The starting design is a nanobody with no reliably modelled position on its target, a RusA-like Holliday junction resolvase (an endonuclease) from an unclassified Bosea. All structures and outcomes here are computed predictions, and none comes from an assay.

Target sequence: MKVVQLDLPLPVSANRIWRTTKTGRTYLNPEYKDWRKAALTSLWTQKPAGGFPYFSGAFDAQITVALKMRGDIDNRIKPLLDFLASAGIIENDKHAHGASITRSADVRAGMCRVHVYETKEAA

Starting nanobody: QVQLVETGGGLVQPGGSLRLSCTASGFTSSKAMMTWYRQAPGKQRELVAVIFAADDFTNYTDSVRGRFTISRDNTKNMVYLQMNSLKPEDTAVYYCNVNNKGSWGQGTQVTVSS

Here is the predicted structure of the unmutated complex.
């Protein structure tokens, strides 16, 4: 059974990934770019000897954030799934069978935990 | 059908350089995490270098940091490993891999010997 568990810095909220200038041009929020670099470094340091499994089909994601995380927890799901896709852990976030996010005392402020499982019934 | 073909290996003297190439088919390498591994005779396959899809962020195992450079050419759908200051302990079969999948090609032999 394919399983991945990652401890990552908490991403910016989904509505803060892009910024817009007064003239209507969009650009990536520098805070999001910095987060993405930190998350990739964390991924590398957590890499098991055999590498991470790749999820080409259906998967379930369980995300855990700190009890005192400010803001809406659901706004953290999309940046994390987008990250998993861009890092080559999942093929596409459209294959998510389910995604959950929960607050927990076991997670430090500014961090999150991501647990990805292969879904057996997706075929 | 993902296919990866490694080329560019050879025999080189210590201190020399080689550039390995990985030609990808069946997917777009710029959208995938690409990794180089190596395996010396009688040893387990080990990570060498990675290039991530996002922003082409790279990382290396400590024994090659500063000597090896991973890169990609999006116009040719290719990934490279530039190996400088080669040492006898770099002798191995080198493999590229996509998204850490278990599929392996034949690899390319690098031999560093005087």
């Amino acid at each position: 059974m394919k399983v991945v568990q990652l401890d990552l810095p908490l991403p910016v909220s989904a509505n803060r990934i892009w910024r817009t200038t007064k003239t209507g041009r969009t650009y990536l929020n520098p805070e999001y770019k910095d987060w993405r670099k930190a998350a990739l470094t964390s991924l590398w340091t957590q890499k098991p000897a055999g590498g991470f499994p790749y999820f080409s089909g259906a998967f379930d994601a369980q995300i855990t954030v700190a009890l005192k995380m400010r803001g809406d927890i659901d706004n953290r799901i999309k940046p994390l799934l987008d990250f998993l896709a861009s890092a080559g852990i999942i093929e596409n976030d459209k294959h998510a069978h389910g995604a959950s996010i929960t607050r927990s005392a076991d997670v430090r402020a500014g961090m999150c935990r991501v647990h990805v499982y292969e879904t057996k019934e997706a075929a | 059908q993902v296919q990866l073909v490694e080329t560019g290996g050879g025999l080189v003297q210590p201190g020399g350089s080689l550039r390995l190439s990985c030609t990808a088919s069946g997917f777009t390498s710029s959208k995938a995490m690409m990794t180089w591994y190596r395996q010396a005779p009688g040893k387990q396959r080990e990570l060498v270098a990675v290039i991530f899809a996002a922003d082409d962020f790279t990382n290396y195992t400590d024994s090659v940091r500063g000597r090896f450079t991973i890169s990609r050419d999006n116009t040719k759908n290719m990934v490279y490993l530039q190996m400088n200051s080669l040492k006898p302990e770099d002798t191995a079969v080198y493999y590229c891999n996509v998204n850490n999948k278990g599929s392996w090609g034949q690899g390319t032999q690098v031999t560093v010997s005087s």

Numbering runs sequentially along each chain and follows no antibody scheme. Residues belong to the binder unless marked as the target's.

How does Thr58Lys alter the interaction with the target? It is predicted to diminish it. The mutation puts a long, positive side chain in CDR2, but neither version docks convincingly, so no contact explains the drop. The starting design remains the running best.

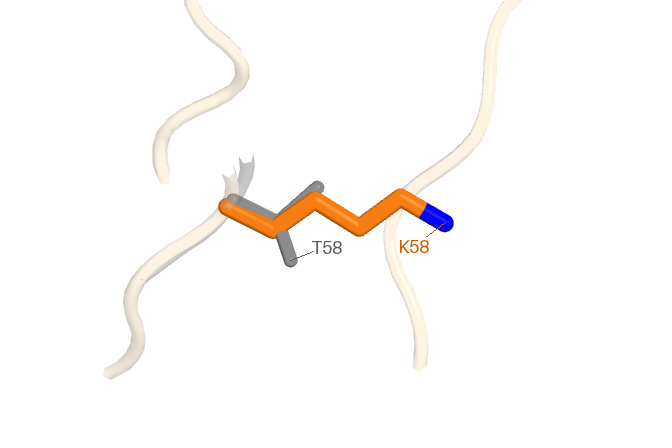
Thr58Lys, with the old binder laid onto the new pose and no target residue near enough to draw; close-ups show old side chains in gray, new ones in orange and target residues in blue. These views use one predicted model apiece and draw its polar contacts as dashes; the description keeps to bonds found in a majority of the models.

Would ordering Phe52Leu give a better binder? No, a worse one is predicted. This CDR2 position stays hydrophobic but loses its ring. Both poses are uncertain, leaving the cause unknown.

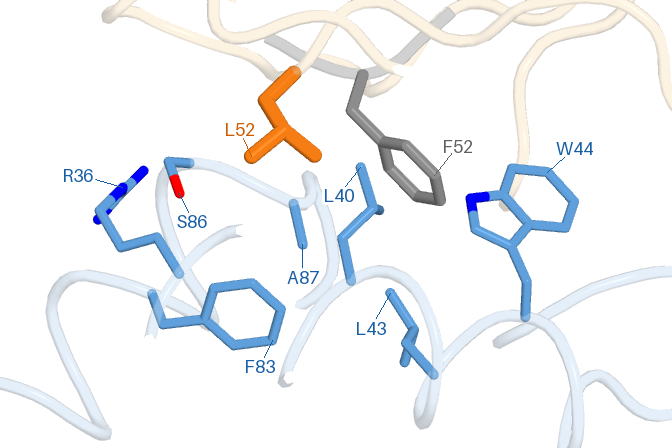
Phe52Leu with target Leu40, Leu43, Trp44 and Ala87.

Is Phe52Leu/Asp55Glu/Lys101Phe worth pursuing? No, it is expected to bind worse. It adds a longer acid in CDR2 and an aromatic ring in CDR3 to the leucine that already fared poorly alone, and still finds no dependable pose.

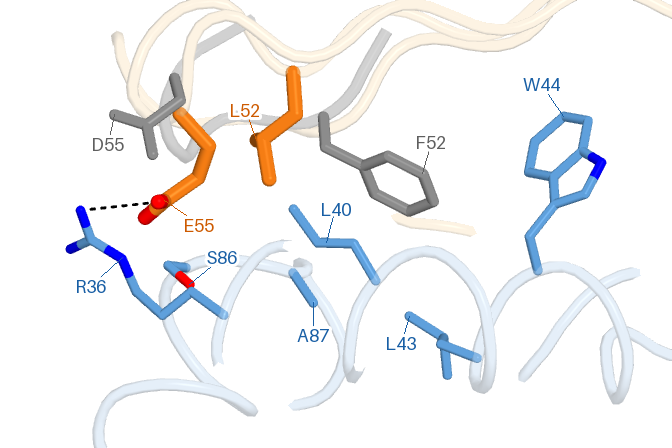
Phe52Leu/Asp55Glu with target Arg36, Leu40 and Trp44.

Does Phe52Ala retain less affinity than the running best? No, its predicted affinity is about the same. The mutant does take up a definite pose, with Ala52 against target Leu40, but is not carried forward. Since leucine did worse and the smaller alanine does not, size alone cannot explain this position.

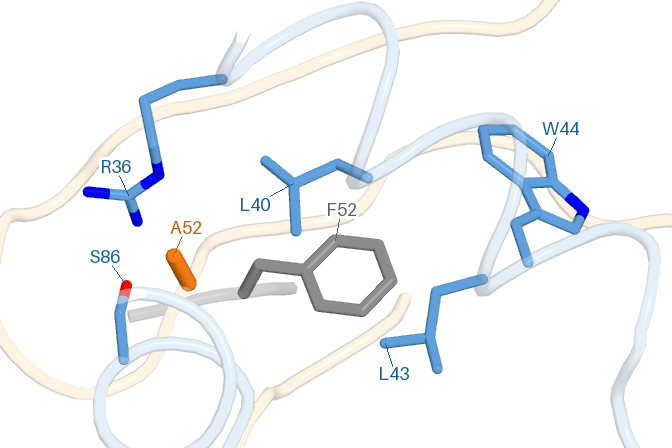
Phe52Ala with target Leu40, Leu43 and Trp44.

If Asp55Gln/Asn99Phe/Lys101Met were adopted, would it be worth keeping? No, predicted binding declines. The mutations remove two charges and make CDR3 more hydrophobic, but the pose stays unresolved and none can be singled out.

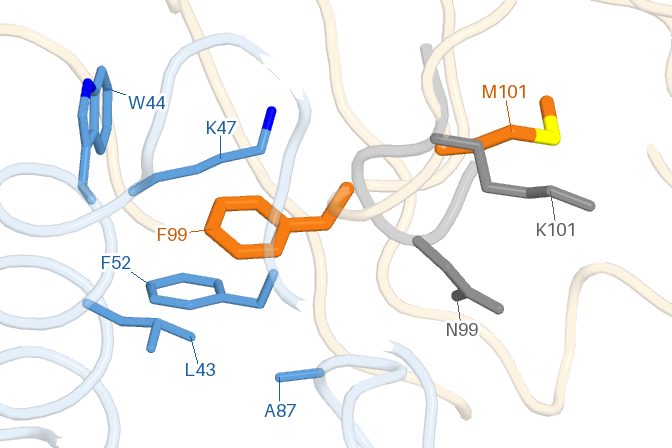
Asn99Phe/Lys101Met with target Leu43, Trp44 and Phe52, the old binder laid onto the new pose.

What does Met33Val do to the interaction? The prediction is that it enhances it. With methionine there was no trustworthy pose; now Val33, in CDR1, rests against target Ala87 and Gly88, where a helix gives way to a loop. A compact, branched side chain may let the binder settle closer to these small residues. This becomes the running best.

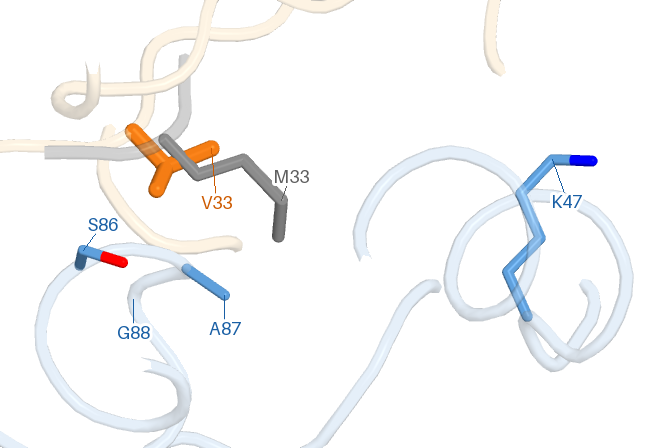
Met33Val with target Ser86, Ala87 and Gly88.

Would Phe57Tyr/Lys101Arg/Gly102Asp be a better binder to order? Yes, by prediction, and all three mutations are kept. In CDR2, Phe57 lay against target Lys37 and Leu40. Tyr57 keeps the leucine contact and adds hydrogen bonds to target Thr41, including its backbone, which a phenylalanine ring cannot make.

In CDR3, Lys101 had no lasting contact, whereas Arg101 lies against target Tyr54 and hydrogen-bonds to it. Position 102 makes no stable contact either way, while Asp55 newly meets target Leu40. The added hydrogen bonds are a plausible cause, though no mutation is tested alone.

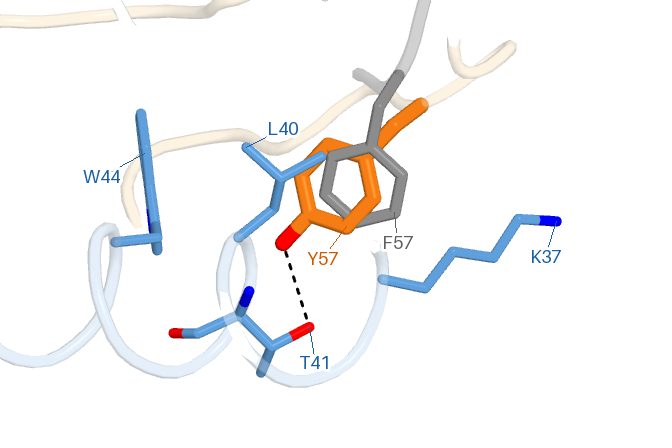
Phe57Tyr with target Lys37, Leu40 and Thr41.

Does Val50Ser/Phe52Tyr/Ala53Val merit pursuing? Yes, it is modelled to bind better and becomes the running best. The mutated CDR2 positions hardly show why. Ser50 only brushes target Trp44, which valine packed against; Tyr52 meets target Leu40 and Ala87 as phenylalanine did; and position 53 has no persistent contact before or after. Elsewhere contacts are traded: Lys31 gains target Ala85 and Asn99 gains target Gly88, while Tyr57 loses its backbone hydrogen bond.

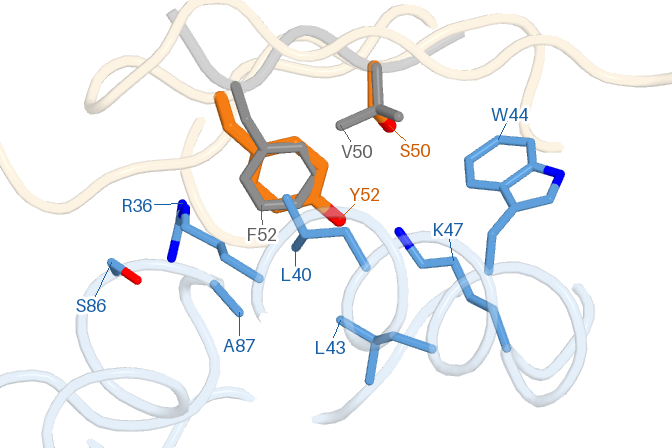
Phe52Tyr/Val50Ser with target Leu40, Trp44 and Ala87.

Does Ala32Arg hold less affinity than the running best? No, it is predicted to hold more, and it is carried forward. Like alanine, the CDR1 arginine merely grazes target Ser86. However, framework Leu47 and Ser50 now press on target Trp44, and Tyr52 reaches target Leu43, although Arg101 loses its hydrogen bond to target Tyr54. The benefit may be indirect, through better seating on the hydrophobic face of the helix.

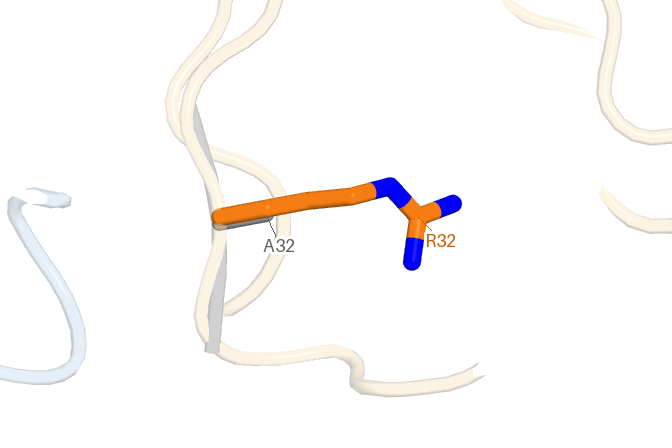
Ala32Arg, with no target residue close enough to be drawn.

Would Asn100Gly be worth keeping if adopted? No, computed binding falls. Asn100, in CDR3, lightly touches the target loop at Phe52, Pro53 and Tyr54; glycine keeps only a faint touch on the last. Arg101 regains its hydrogen bond, but removing a side chain may leave CDR3 too flexible or too loosely fitted.

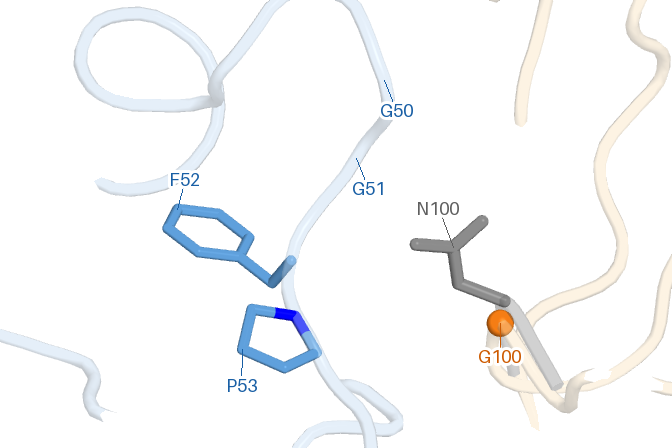
Asn100Gly with target Gly51, Phe52 and Pro53.

How does Tyr52Phe/Tyr57Gln/Asn59Gly change the interaction? It is predicted to weaken it greatly. Gln57 only skims target Arg36 and Lys37, giving up tyrosine's packing on target Leu40 and hydrogen bond to target Thr41. Phe52 keeps target Leu40 and Ala87 but misses Leu43, and Gly59, also in CDR2, nearly loses target Trp44. Losing the ring at 57 is a likely cause, though the three effects are mixed.

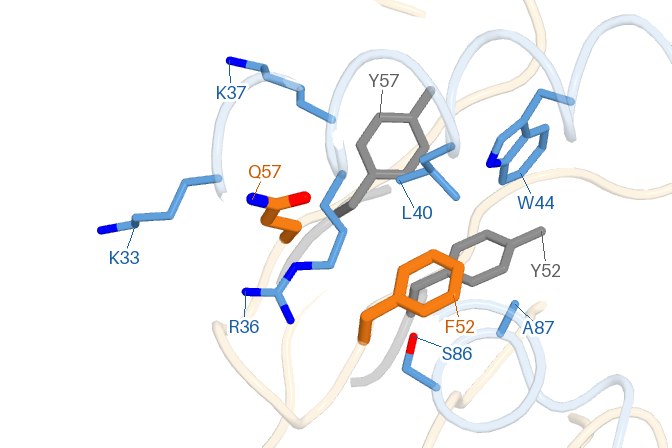
Tyr52Phe/Tyr57Gln with target Arg36, Lys37, Leu40 and Trp44.

Would ordering Asp55Pro/Asn59Lys/Arg101Leu improve on the running best? No, a far worse binder is expected, and the pose becomes unreliable. In the running best, Asp55 forms a salt bridge with target Arg36 and touches target Leu40, Asn59 sits on target Trp44, and Arg101 on target Tyr54. Proline cannot pair with a charge and restricts the backbone, but with three contact positions changed it cannot take the blame alone.

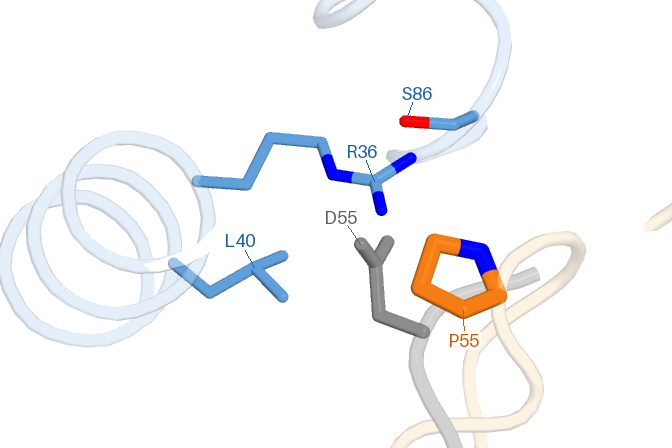
Asp55Pro with target Arg36, Leu40 and Ser86.

Is Asn59Gly on its own worth pursuing? Not for binding, which is predicted to be about unchanged, so Asn59 stays. Most of its contact with target Trp44 disappears, perhaps offset by Tyr52 reaching that ring and Leu47 forming a backbone hydrogen bond with target Ala49. The large loss with Tyr52Phe/Tyr57Gln/Asn59Gly therefore probably involved the other mutations.

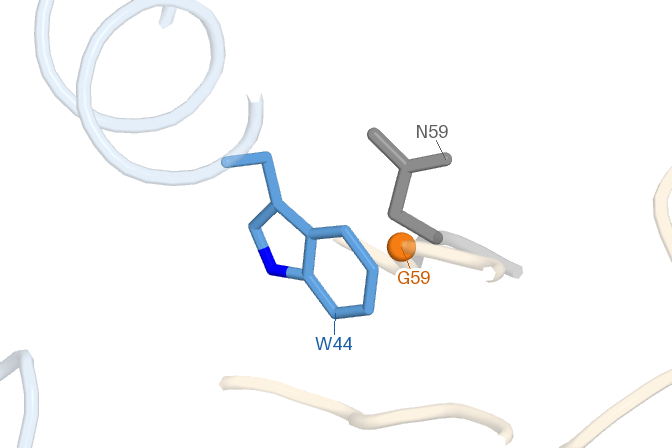
Asn59Gly with target Trp44.

Does Asp55Thr/Tyr57Thr retain less affinity than the running best? Yes, far less in the prediction, and it no longer docks convincingly. Threonine has neither the charge to pair with target Arg36 nor, presumably, the reach to cover target Leu40 while bonding to target Thr41. These two CDR2 positions appear to anchor the binder, though their shares are not separated.

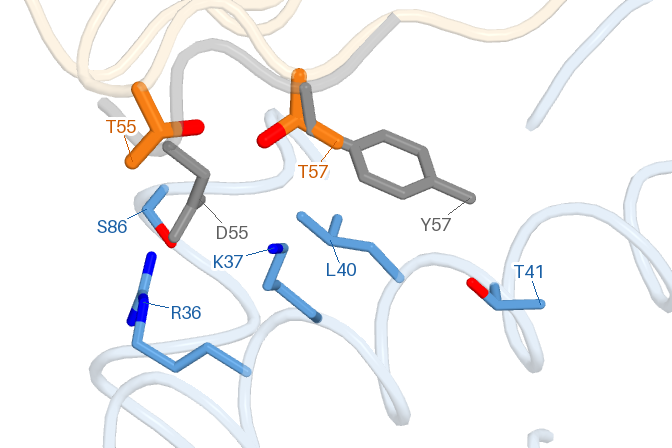
Asp55Thr/Tyr57Thr laid onto the earlier design's pose, with target Arg36, Leu40 and Thr41.

If Asn99Leu were adopted, should it stay? No, predicted binding drops sharply. Asn99, in CDR3, lay against target Tyr54, whereas leucine meets target Leu40 and Leu43 and the pose shifts. Val33 gains contacts, but Ser50 leaves target Trp44 and Tyr52 leaves target Leu43. The leucine seems to compete for the hydrophobic patch that CDR2 already uses, so a new contact can cost more than it brings.

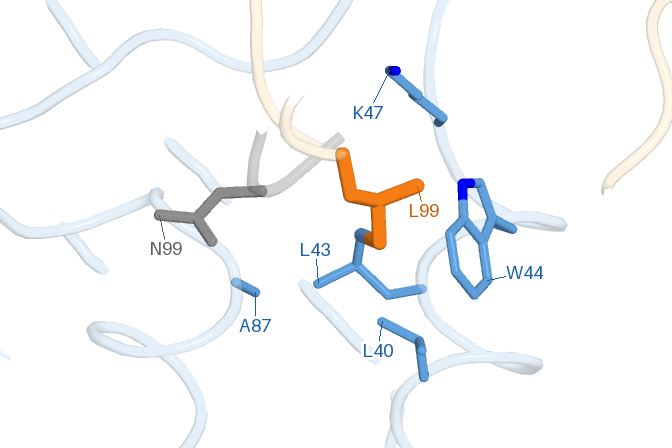
Asn99Leu with target Leu40, Leu43 and Trp44, the old binder laid onto the new pose.

What effect does Ser50Val/Tyr52Phe have on the interaction? It is predicted to strengthen it, giving a new running best. Both positions return to their starting residues and keep their partners: target Trp44 for 50, and target Leu40, Leu43 and Ala87 for 52. Framework Tyr37 and Leu47 gain target Gly51 and Phe52 respectively, and Arg101 again hydrogen-bonds to target Tyr54, while Asn99 lets go of it.

Shedding two hydroxyls plausibly suits this nonpolar surface. The earlier gain with Val50Ser/Phe52Tyr/Ala53Val may thus have come from Val53, or depended on a background without Arg32.

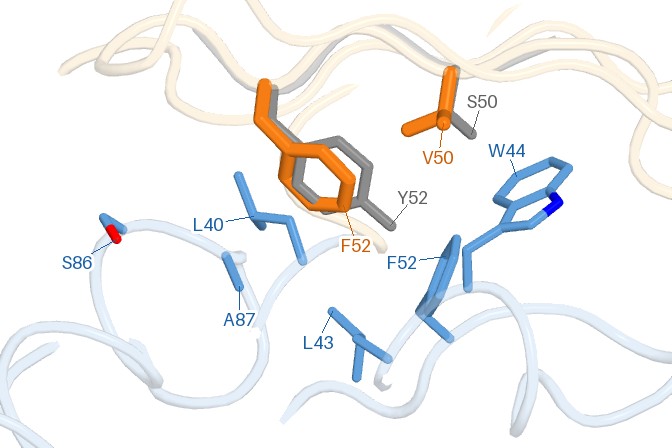
Tyr52Phe/Ser50Val with target Leu40, Leu43, Trp44 and Ala87.

Would ordering Ser29Phe/Val50Ile/Asn59Arg yield a better binder? No, the prediction is much worse, with no dependable pose. Ser29, in CDR1, only grazed target Glu91, while Val50 and Asn59 both met target Trp44. All three replacements are larger, so crowding around the tryptophan is possible but unconfirmed.

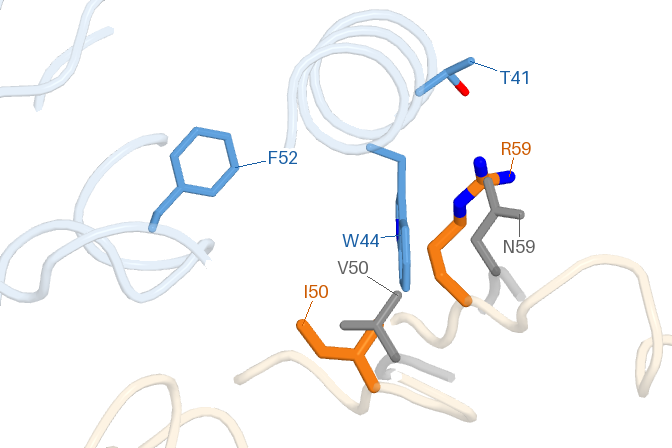
Val50Ile/Asn59Arg with target Thr41, Trp44 and Phe52.

Is Asn59Asp worth taking further? No, it is computed to bind worse. Aspartate still meets target Trp44, but Tyr57 loses its packing and backbone hydrogen bond at target Thr41, and Leu47 loses target Phe52. Since glycine was tolerated here, the likely problem is a negative charge, which is costly to bury beside an aromatic ring.

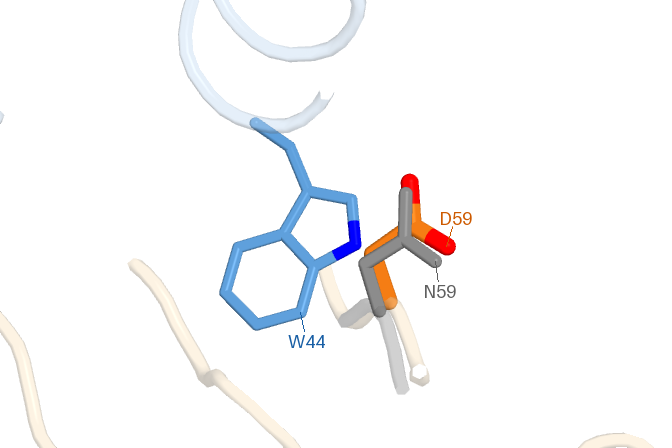
Asn59Asp with target Trp44.

Does Phe52Tyr/Tyr57Phe/Asn59Phe keep less affinity than the running best? Yes, less is predicted. Tyr52 gains hydrogen bonds to target Trp44 and the backbone of target Ala87, but leaves target Leu43. Phe57 still covers target Leu40 and Thr41 without tyrosine's hydrogen bonds, and Phe59 spans target Thr41 and Trp44. Arg32, Leu47 and Asp55 each lose a contact, suggesting that the new interactions come at the expense of the wider fit.

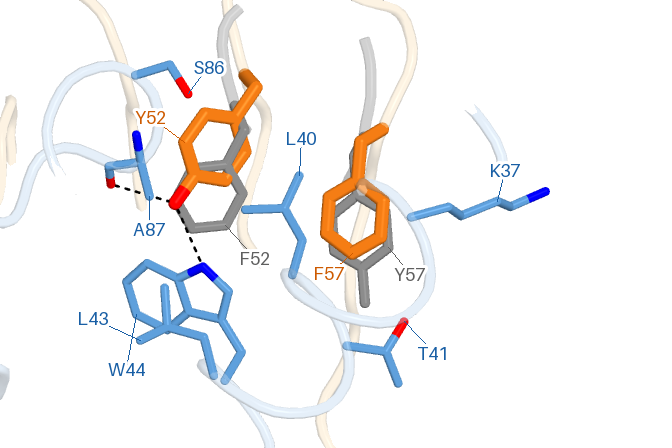
Phe52Tyr/Tyr57Phe with target Leu40, Thr41, Trp44 and Ala87.

The best design overall is the one reached with Ser50Val/Tyr52Phe. It differs from the start by Ala32Arg/Met33Val/Ala53Val/Phe57Tyr/Lys101Arg/Gly102Asp, has a confidently modelled interface, and is predicted to bind far better.

Final sequence: QVQLVETGGGLVQPGGSLRLSCTASGFTSSKRVMTWYRQAPGKQRELVAVIFVADDYTNYTDSVRGRFTISRDNTKNMVYLQMNSLKPEDTAVYYCNVNNRDSWGQGTQVTVSS

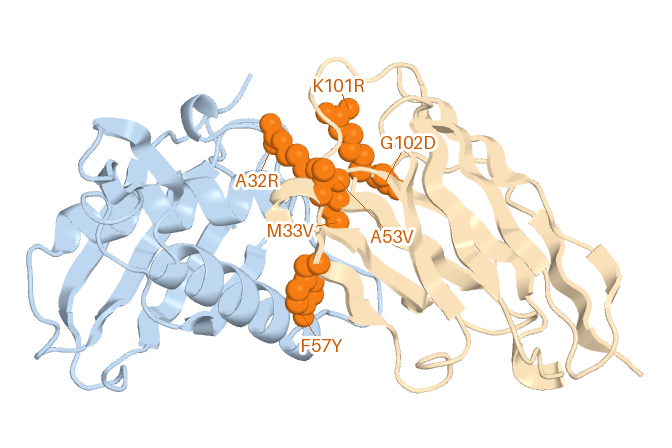
The whole final complex, with the target pale blue, the binder pale orange and side chains that differ from the start as orange spheres.

The predictions favor a binder that covers the target's hydrophobic patch of Leu40, Leu43, Trp44 and Ala87 with nonpolar side chains, here Phe52, Val50 and Leu47. Beside it, they favor an acid at 55 to pair with target Arg36, and a tyrosine at 57 that both packs and hydrogen-bonds to target Thr41. Compact valine is preferred to methionine at 33.

Along the target's loops, the modelled interface relies largely on polar side chains. Arg32 hydrogen-bonds to the backbone of target Ala85, Ile90 and Glu91, and Asn100 to that of target Ala87 and Gly88. Arg101 bonds to target Tyr54 and forms a salt bridge with target Glu91, while Tyr37 packs against target Gly51.

Position 59, beside target Trp44, does best small and neutral. The predictions disfavor aspartate there, leucine at 99, glycine at 100, and combinations that remove the acid at 55 or the tyrosine at 57.